Side-chain requirements of a helical minibinder against a DUF3299 protein

The target is a DUF3299 domain-containing protein from Bacteroidota, with the sequence: MKKSLFICLLWIVPSVFAQEQNFWQVLAQVGFENKKDKNGYDVEVPVFSKHLKTFQGKKVKLKGYIIPLEEIGGQGKFMLSSLPFNLCYFCGAAGPETVVEVEAVEKIKFTTKQIVMEGILILNDKDPNHHLYILKSATLI

The starting binder is an 82-residue minibinder with three helices: MLELQEEMMRLLQEMMMRMLRRPARYRRQRRRMMIEILHAGGRLYRLRRRGPRYRGEMRRLMREMIRLIREMIRYVEEEAAA

Co-folded model of the target and the binder:
Amino acid sequence: MKKSLFICLLWIVPSVFAQEQNFWQVLAQVGFENKKDKNGYDVEVPVFSKHLKTFQGKKVKLKGYIIPLEEIGGQGKFMLSSLPFNLCYFCGAAGPETVVEVEAVEKIKFTTKQIVMEGILILNDKDPNHHLYILKSATLI
Amino acid sequence: MLELQEEMMRLLQEMMMRMLRRPARYRRQRRRMMIEILHAGGRLYRLRRRGPRYRGEMRRLMREMIRLIREMIRYVEEEAAA
């Protein structure tokens, strides 16, 4: 009887922990297709899951590491990565779902520690000058 | 293949160190170049998952990424010199 209660508590604890997982797991619900652009060249286009699409334009929170896009002194535009070795995405060792492009309302001081950003999620399958995930109007929490 | 991957990683580390030491003068241009490198990394990731049949294409893409990273390094240096 008491041992069964401990087992149930252990199963409950992992479920609670899994429910507290950051939004990166939702961002992982993306695939890619080959299509032709307006000039006839092959491009890879993201295909977002139905579940992921329900978050288009919604305020979300992400905890991650800063990848500078412009400079170290103040980061208004940067990438946020779920991985501690953010250079691994640049070398092709990690997928695009591990990184979001952040447009912060104010500059964020660079740090090597994880930060939490909250902003409006934009799913980008059209503009090649931006990443497939953009966190707009983002604020440091 | 390992030699290209090691070279690419070494250049990426150099690029990041130079960007960290040098304030951006033309922030939009730095951002565009970084996005281009990130997109190439995503393509490399997907090629790696398709298997060894695509080894030739992966090598070509790694050489292109090395070119882009070197271009970024030069841009940061020229920006600092101006």

The site is made largely of target loops. Target residues Y89, F90 and C91 form a hydrophobic patch with L69 and M79, bordered by the acidic E70 and E71, the small residues G92 to G95, and the loop around H130. Binder helix 2 supplies most of the contacts, helix 1 adds nonpolar ones, and the loop between them meets target E71. All structures and binding effects described here come from a structure prediction model, not from laboratory measurement. Each candidate is made from the running best, initially the starting binder, and compared with it.

The first candidate combines R30W and R48H, both in helix 2, and is predicted to diminish binding greatly. In the starting binder, R30 hydrogen-bonds to the backbone of target E70, and R48 to that of target C91. Neither ring has the flexible reach of arginine, which may matter, but the model cannot place this candidate reliably, so its new contacts are unknown.

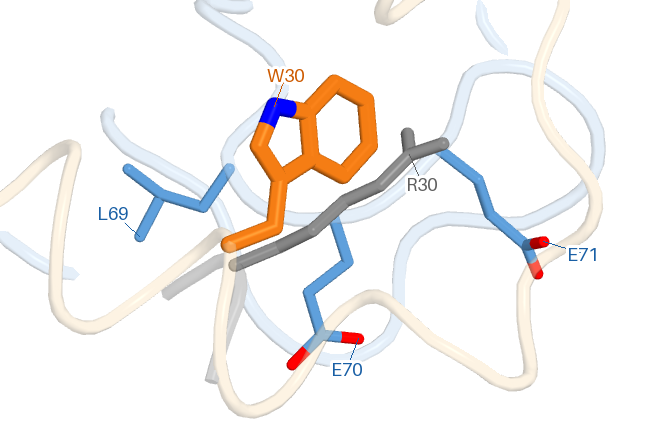
R30W overlaid on the earlier pose near target L69, E70 and E71, with the old side chain gray, the new one orange and target residues blue. Only one of the repeated predictions is pictured each time, with dashes for its possible hydrogen bonds; a bond that most other predictions lack is treated as absent in the text.

With R18L and L38F, predicted affinity decreases. Binder R18 in helix 1 has no lasting target contact, whereas L38 in helix 2 nestles among target M79, Y89 and F90. Phenylalanine may be too bulky for that space, although the new binding mode is uncertain and the mutations are not separated.

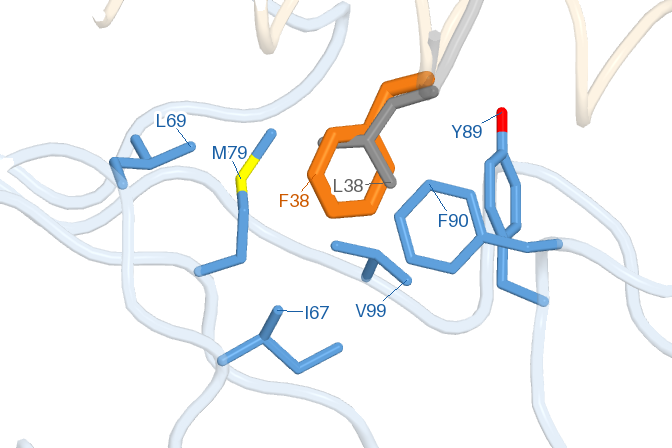
L38F among target I67, L69, M79, Y89, F90 and V99.

Pairing P23W with H39I is predicted to be very harmful. Binder P23, in the loop, only grazes target E71, while H39 in helix 2 rests on target P128 and hydrogen-bonds to the H130 backbone. Isoleucine has no polar group for such a bond, and removing proline may loosen the loop. There is no dependable structure to distinguish these explanations.

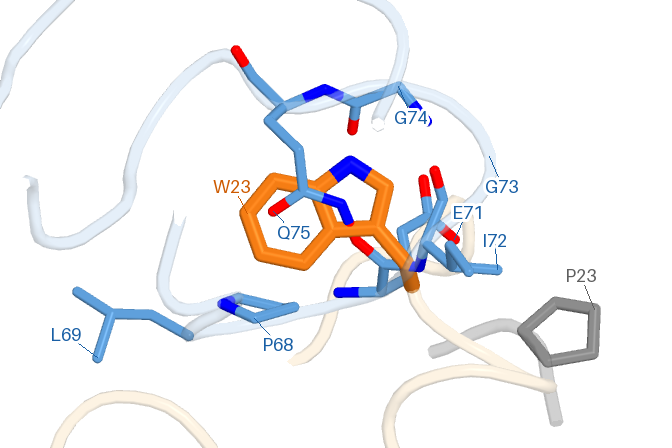
P23W overlaid on the earlier pose, beside target P68, L69 and E71 to Q75.

The helix 2 mutations L38F and G41A are together predicted to diminish binding. Both enlarge a residue facing target Y89 and F90, which binder L38 contacts closely and G41 only brushes. The patch may become crowded, but the resulting complex is too uncertain to show this.

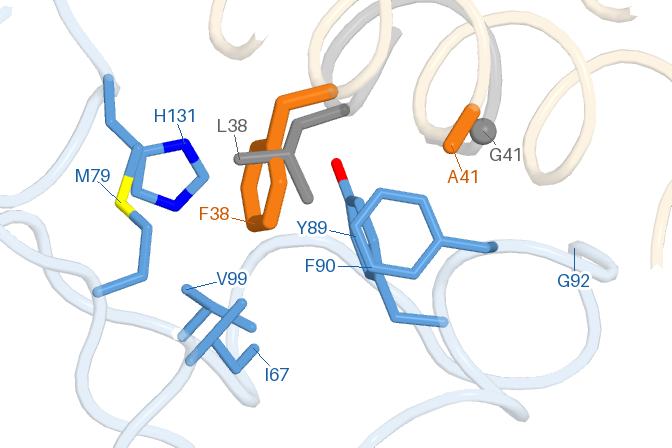
L38F and G41A near target M79, Y89, F90 and G92.

Predicted affinity also decreases when L2R accompanies L38F. Binder L2, at the start of helix 1, makes no consistent target contact, and the candidate again lacks a reliable placement. Since L38F has now fared poorly with three different partners, the simplest inference is that the space beside target M79, Y89 and F90 suits a branched leucine better than a flat ring.

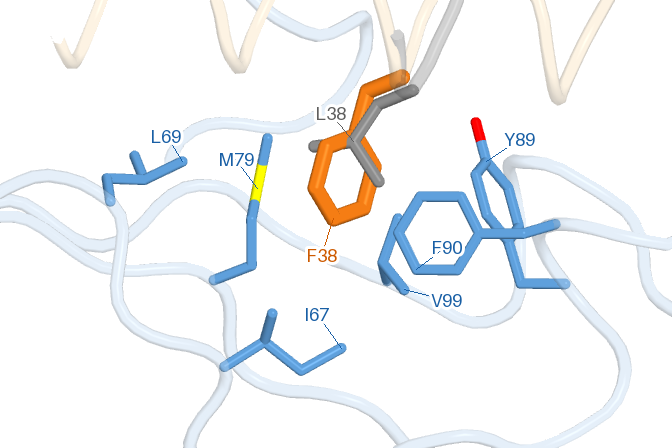
L38F with target I67, L69, M79, Y89, F90 and V99 around it.

The candidate carrying M16W and R48M is predicted to diminish binding sharply. Binder M16 in helix 1 lies against target P68 and L87, where rigid tryptophan may fit less easily than pliable methionine. At binder position 48, methionine cannot reproduce the arginine's hydrogen bond to the target C91 backbone. Either could contribute, and the model gives no trustworthy view of the new contacts.

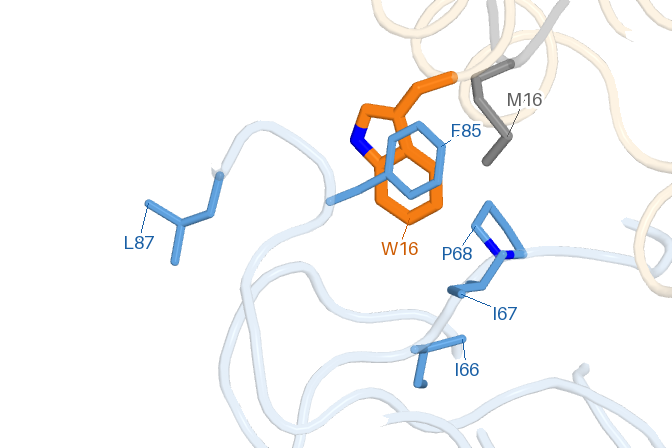
M16W beside target I66, I67, P68, F85 and L87.

Introducing R43N and R46N into helix 2 brings a large decrease in predicted affinity. Binder R43 only skims target E44, but R46 forms a salt bridge with it and leans on target F32. Short, neutral asparagine would be expected to lose both the charge pairing and much of the packing, though the candidate's position on the target is unresolved.

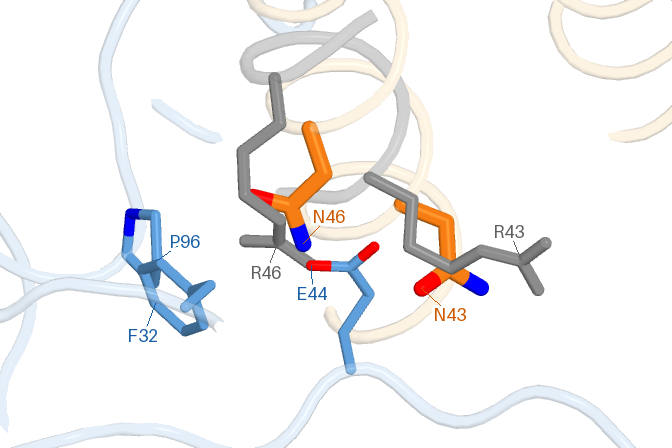
R46N and R43N near target F32, E44 and P96.

R30E with R46I is likewise predicted to be very harmful. Glutamate at binder position 30 cannot donate the hydrogen bond to the target E70 backbone and brings negative charge to an acidic loop, while isoleucine at 46 cannot pair with target E44. No reliable complex emerges, but the result is consistent with these acidic margins favoring arginine.

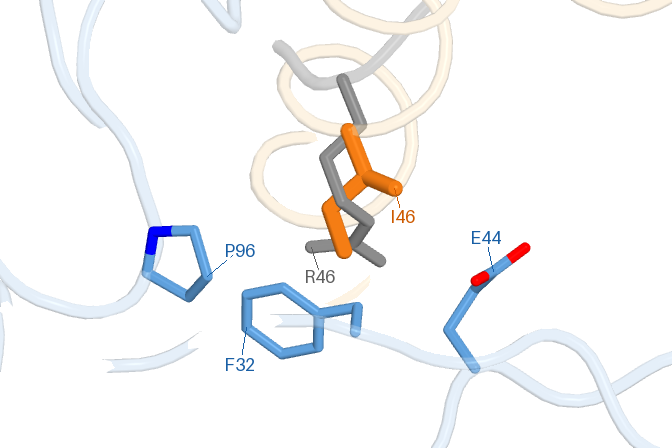
R46I near target F32, E44 and P96.

The combination of G41A and Y75L is predicted to boost binding greatly. In helix 2, A41 now sits against target Y89 and F90, which glycine hardly reached. Position 75 in helix 3 has no persistent target contact with either side chain. Elsewhere, binder L20 gains contact with target P68 and F110 and a backbone-to-backbone hydrogen bond with I72, while binder R30 and R31 give up their interactions with target E70.

Alanine plausibly fills a small gap and steadies the helix, although Y75L could contribute through the binder's own fold. The earlier poor result with G41A may therefore reflect its partner, L38F. Both G41A and Y75L are carried forward in the new running best.

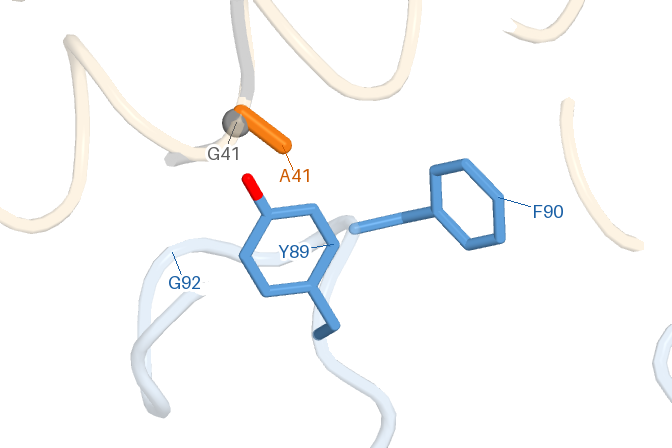
G41A facing target Y89, F90 and G92.

Adding M8I and R22T increases predicted affinity, and this candidate becomes the running best. In helix 1, the contact of M8 with target C91 gives way to a faint one between I8 and target F90. Loop residue 22 stays at the fringe of target E71 as either arginine or threonine. These contacts do not explain the gain, and neither mutation can be credited alone.

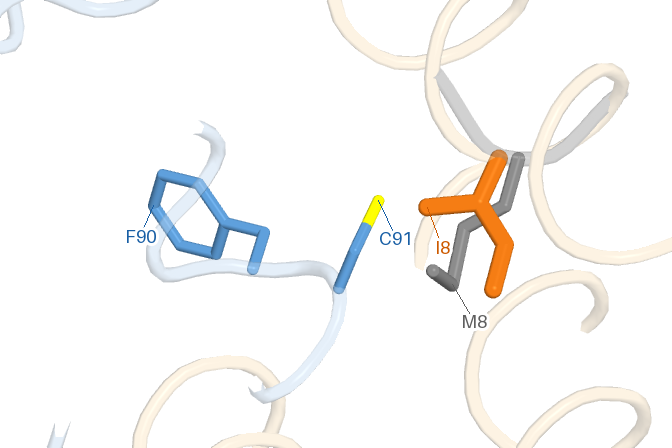
M8I near target F90 and C91.

M9L together with I37R is predicted to be harmful. In helix 1, M9 touches target F85 and C91, whereas leucine retains only C91. In helix 2, R37 still lies against target F90 as isoleucine did, but it places a charge beside a hydrophobic patch, where shedding water is probably costly. New contacts from binder I8 and M65 to target C91 are not enough to compensate.

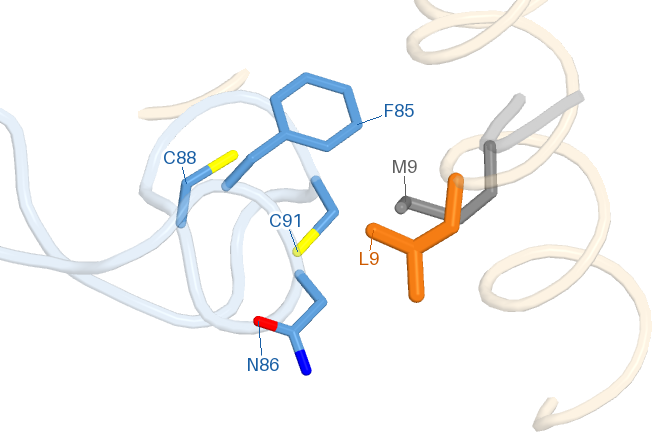
M9L beside target F85, N86, C88 and C91.

For T22R with Y45R, predicted affinity decreases. Binder Y45 in helix 2 lies along target G92 to G95; arginine keeps G92 and A94 and adds a salt bridge to target E97. Residue 22 remains marginal to target E71. Meanwhile, binder R31 loses the salt bridge it makes with target E101 in the running best, and binder I35 parts from target E101 and N129. A new salt bridge thus need not bring a net gain, though undoing the earlier mutation at 22 may account for some or all of the cost.

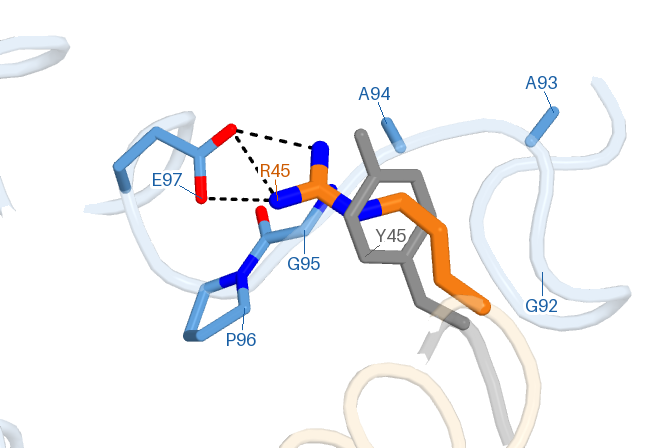
Y45R along target G92 to E97.

On its own, Y45N is predicted to be harmless, leaving affinity about unchanged. Asparagine loses contact with target A93 but keeps G92, A94 and G95 and hydrogen-bonds to the G92 backbone, while binder R49 gains a salt bridge to target E97. Glycine and alanine leave the target backbone accessible, so a small polar side chain can apparently stand in for the aromatic ring. The running best retains tyrosine.

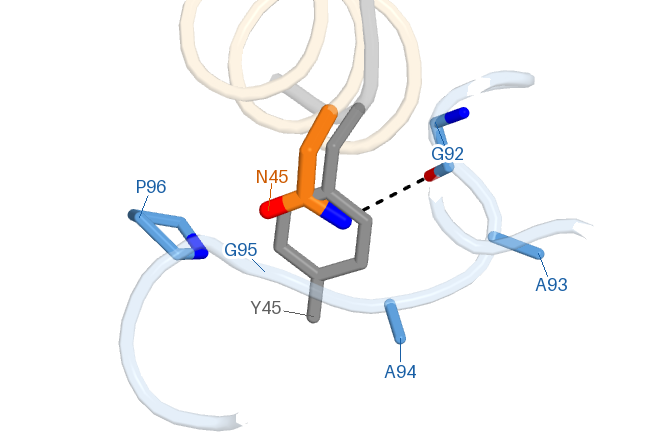
Y45N along target G92 to P96.

The single mutation R28E in helix 2 is predicted to be helpful. Arginine here has no stable target contact, and glutamate only just reaches target K77. Binder R27 and R31 lie near the like charges of target K107 and K77, so reversing a neighboring charge may ease repulsion, both across the interface and along this arginine-rich helix. No new salt bridge appears, and binder I35 loses contact with target E101, so the explanation is tentative. R28E joins the running best.

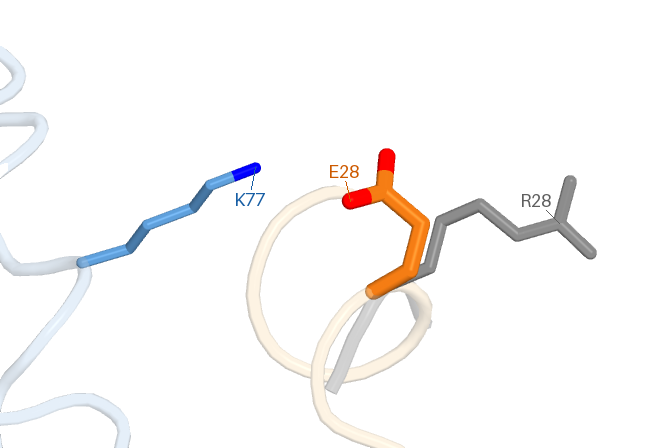
R28E near target K77.

When L20V is combined with R31L, predicted affinity decreases. At the end of helix 1, the shorter valine keeps target P68 and F110 and the backbone bond to I72, but no longer packs against I72. In helix 2, L31 preserves contact with target L69 while forfeiting the arginine's salt bridge to E101 and its hydrogen bonds to H130 and the N129 backbone. The bridge from binder R27 to target E71 also disappears. Lost packing and lost polar contacts may both contribute.

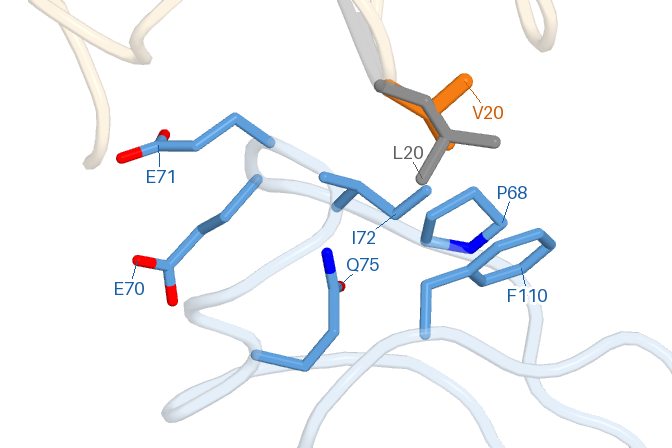
L20V among target P68, E70, E71, I72, Q75 and F110.

T22H and M34I are jointly predicted to diminish binding. Histidine at loop position 22 is as peripheral to target E71 as threonine. In helix 2, M34 spans target L69, M79 and F90, whereas isoleucine falls short of F90. The long, unbranched methionine seems better suited to bridging this patch, although an effect of T22H cannot be excluded.

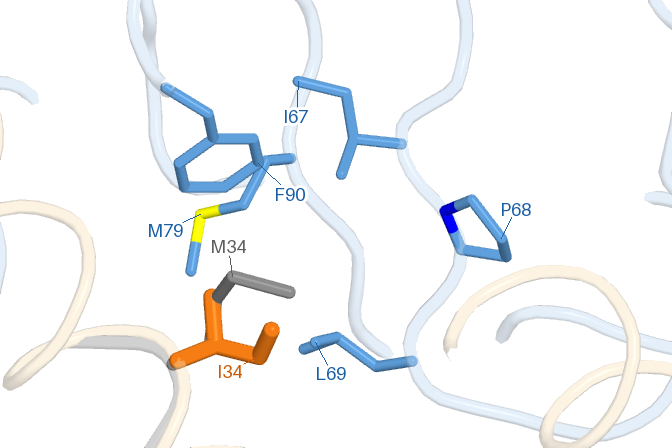
M34I facing target I67, P68, L69, M79 and F90.

The candidate with L20E and R27Y shows a large decrease in predicted affinity. Binder E20 retains only target F110, losing P68 and both the packing and the backbone bond with I72. A carboxylate is probably ill suited to this nonpolar niche beside an acidic loop. In helix 2, Y27 contacts target L69, E70 and K77 and hydrogen-bonds to the K77 backbone, but the arginine's salt bridges to target E70 and E71 are gone. The new contacts, including a restored one between binder I35 and target E101, do not make up the difference.

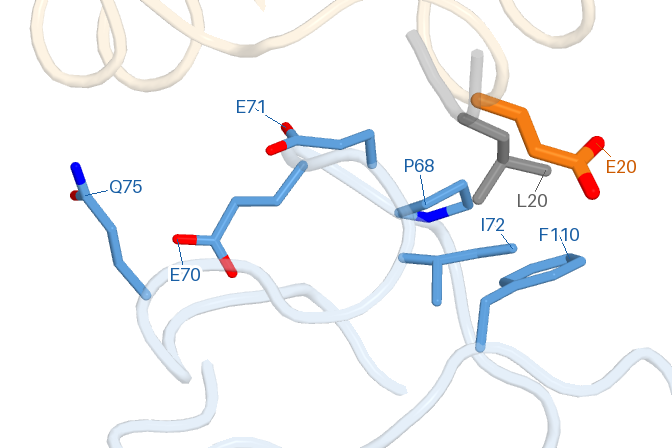
L20E among target P68, E70, E71, I72, Q75 and F110.

The best design overall carries M8I, R22T, R28E, G41A and Y75L. Its interface is modelled with confidence, and it is predicted to bind far better than the starting binder. Its sequence is: MLELQEEIMRLLQEMMMRMLRTPARYREQRRRMMIEILHAAGRLYRLRRRGPRYRGEMRRLMREMIRLIREMIRLVEEEAAA

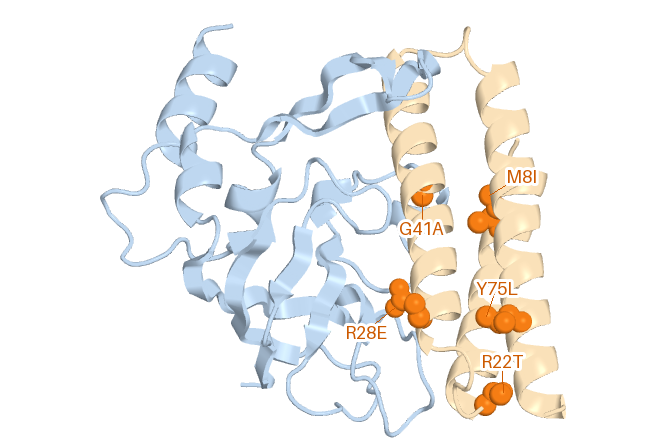
The whole final complex, with the target pale blue, the binder pale orange and the side chains that differ from the start as orange spheres.

Taken together, the predictions favor a binder that covers target L69, M79, Y89 and F90 with closely fitted nonpolar side chains. In helix 2 this means a long methionine at 34, an uncharged isoleucine at 37, leucine rather than phenylalanine at 38, and a small alanine at 41. Helix 1 extends that surface with L12, M16 and L20, the last meeting target P68, I72 and F110. Because most mutations come in pairs, these individual preferences remain inferences.

Around this core, the predictions favor binder arginines at 27 for target E70 and E71, at 31 for E101 and the H130 loop, and at 46 for E44, along with keeping those at 30 and 48. Glutamate is preferred to arginine at binder position 28, near target K77, and position 45 accepts either tyrosine or asparagine against the glycine-rich loop. The changes to avoid appear to be bulky rings at binder positions 16 and 38, charges at the nonpolar positions 20 and 37, and the removal of arginines that reach the target's acidic margins.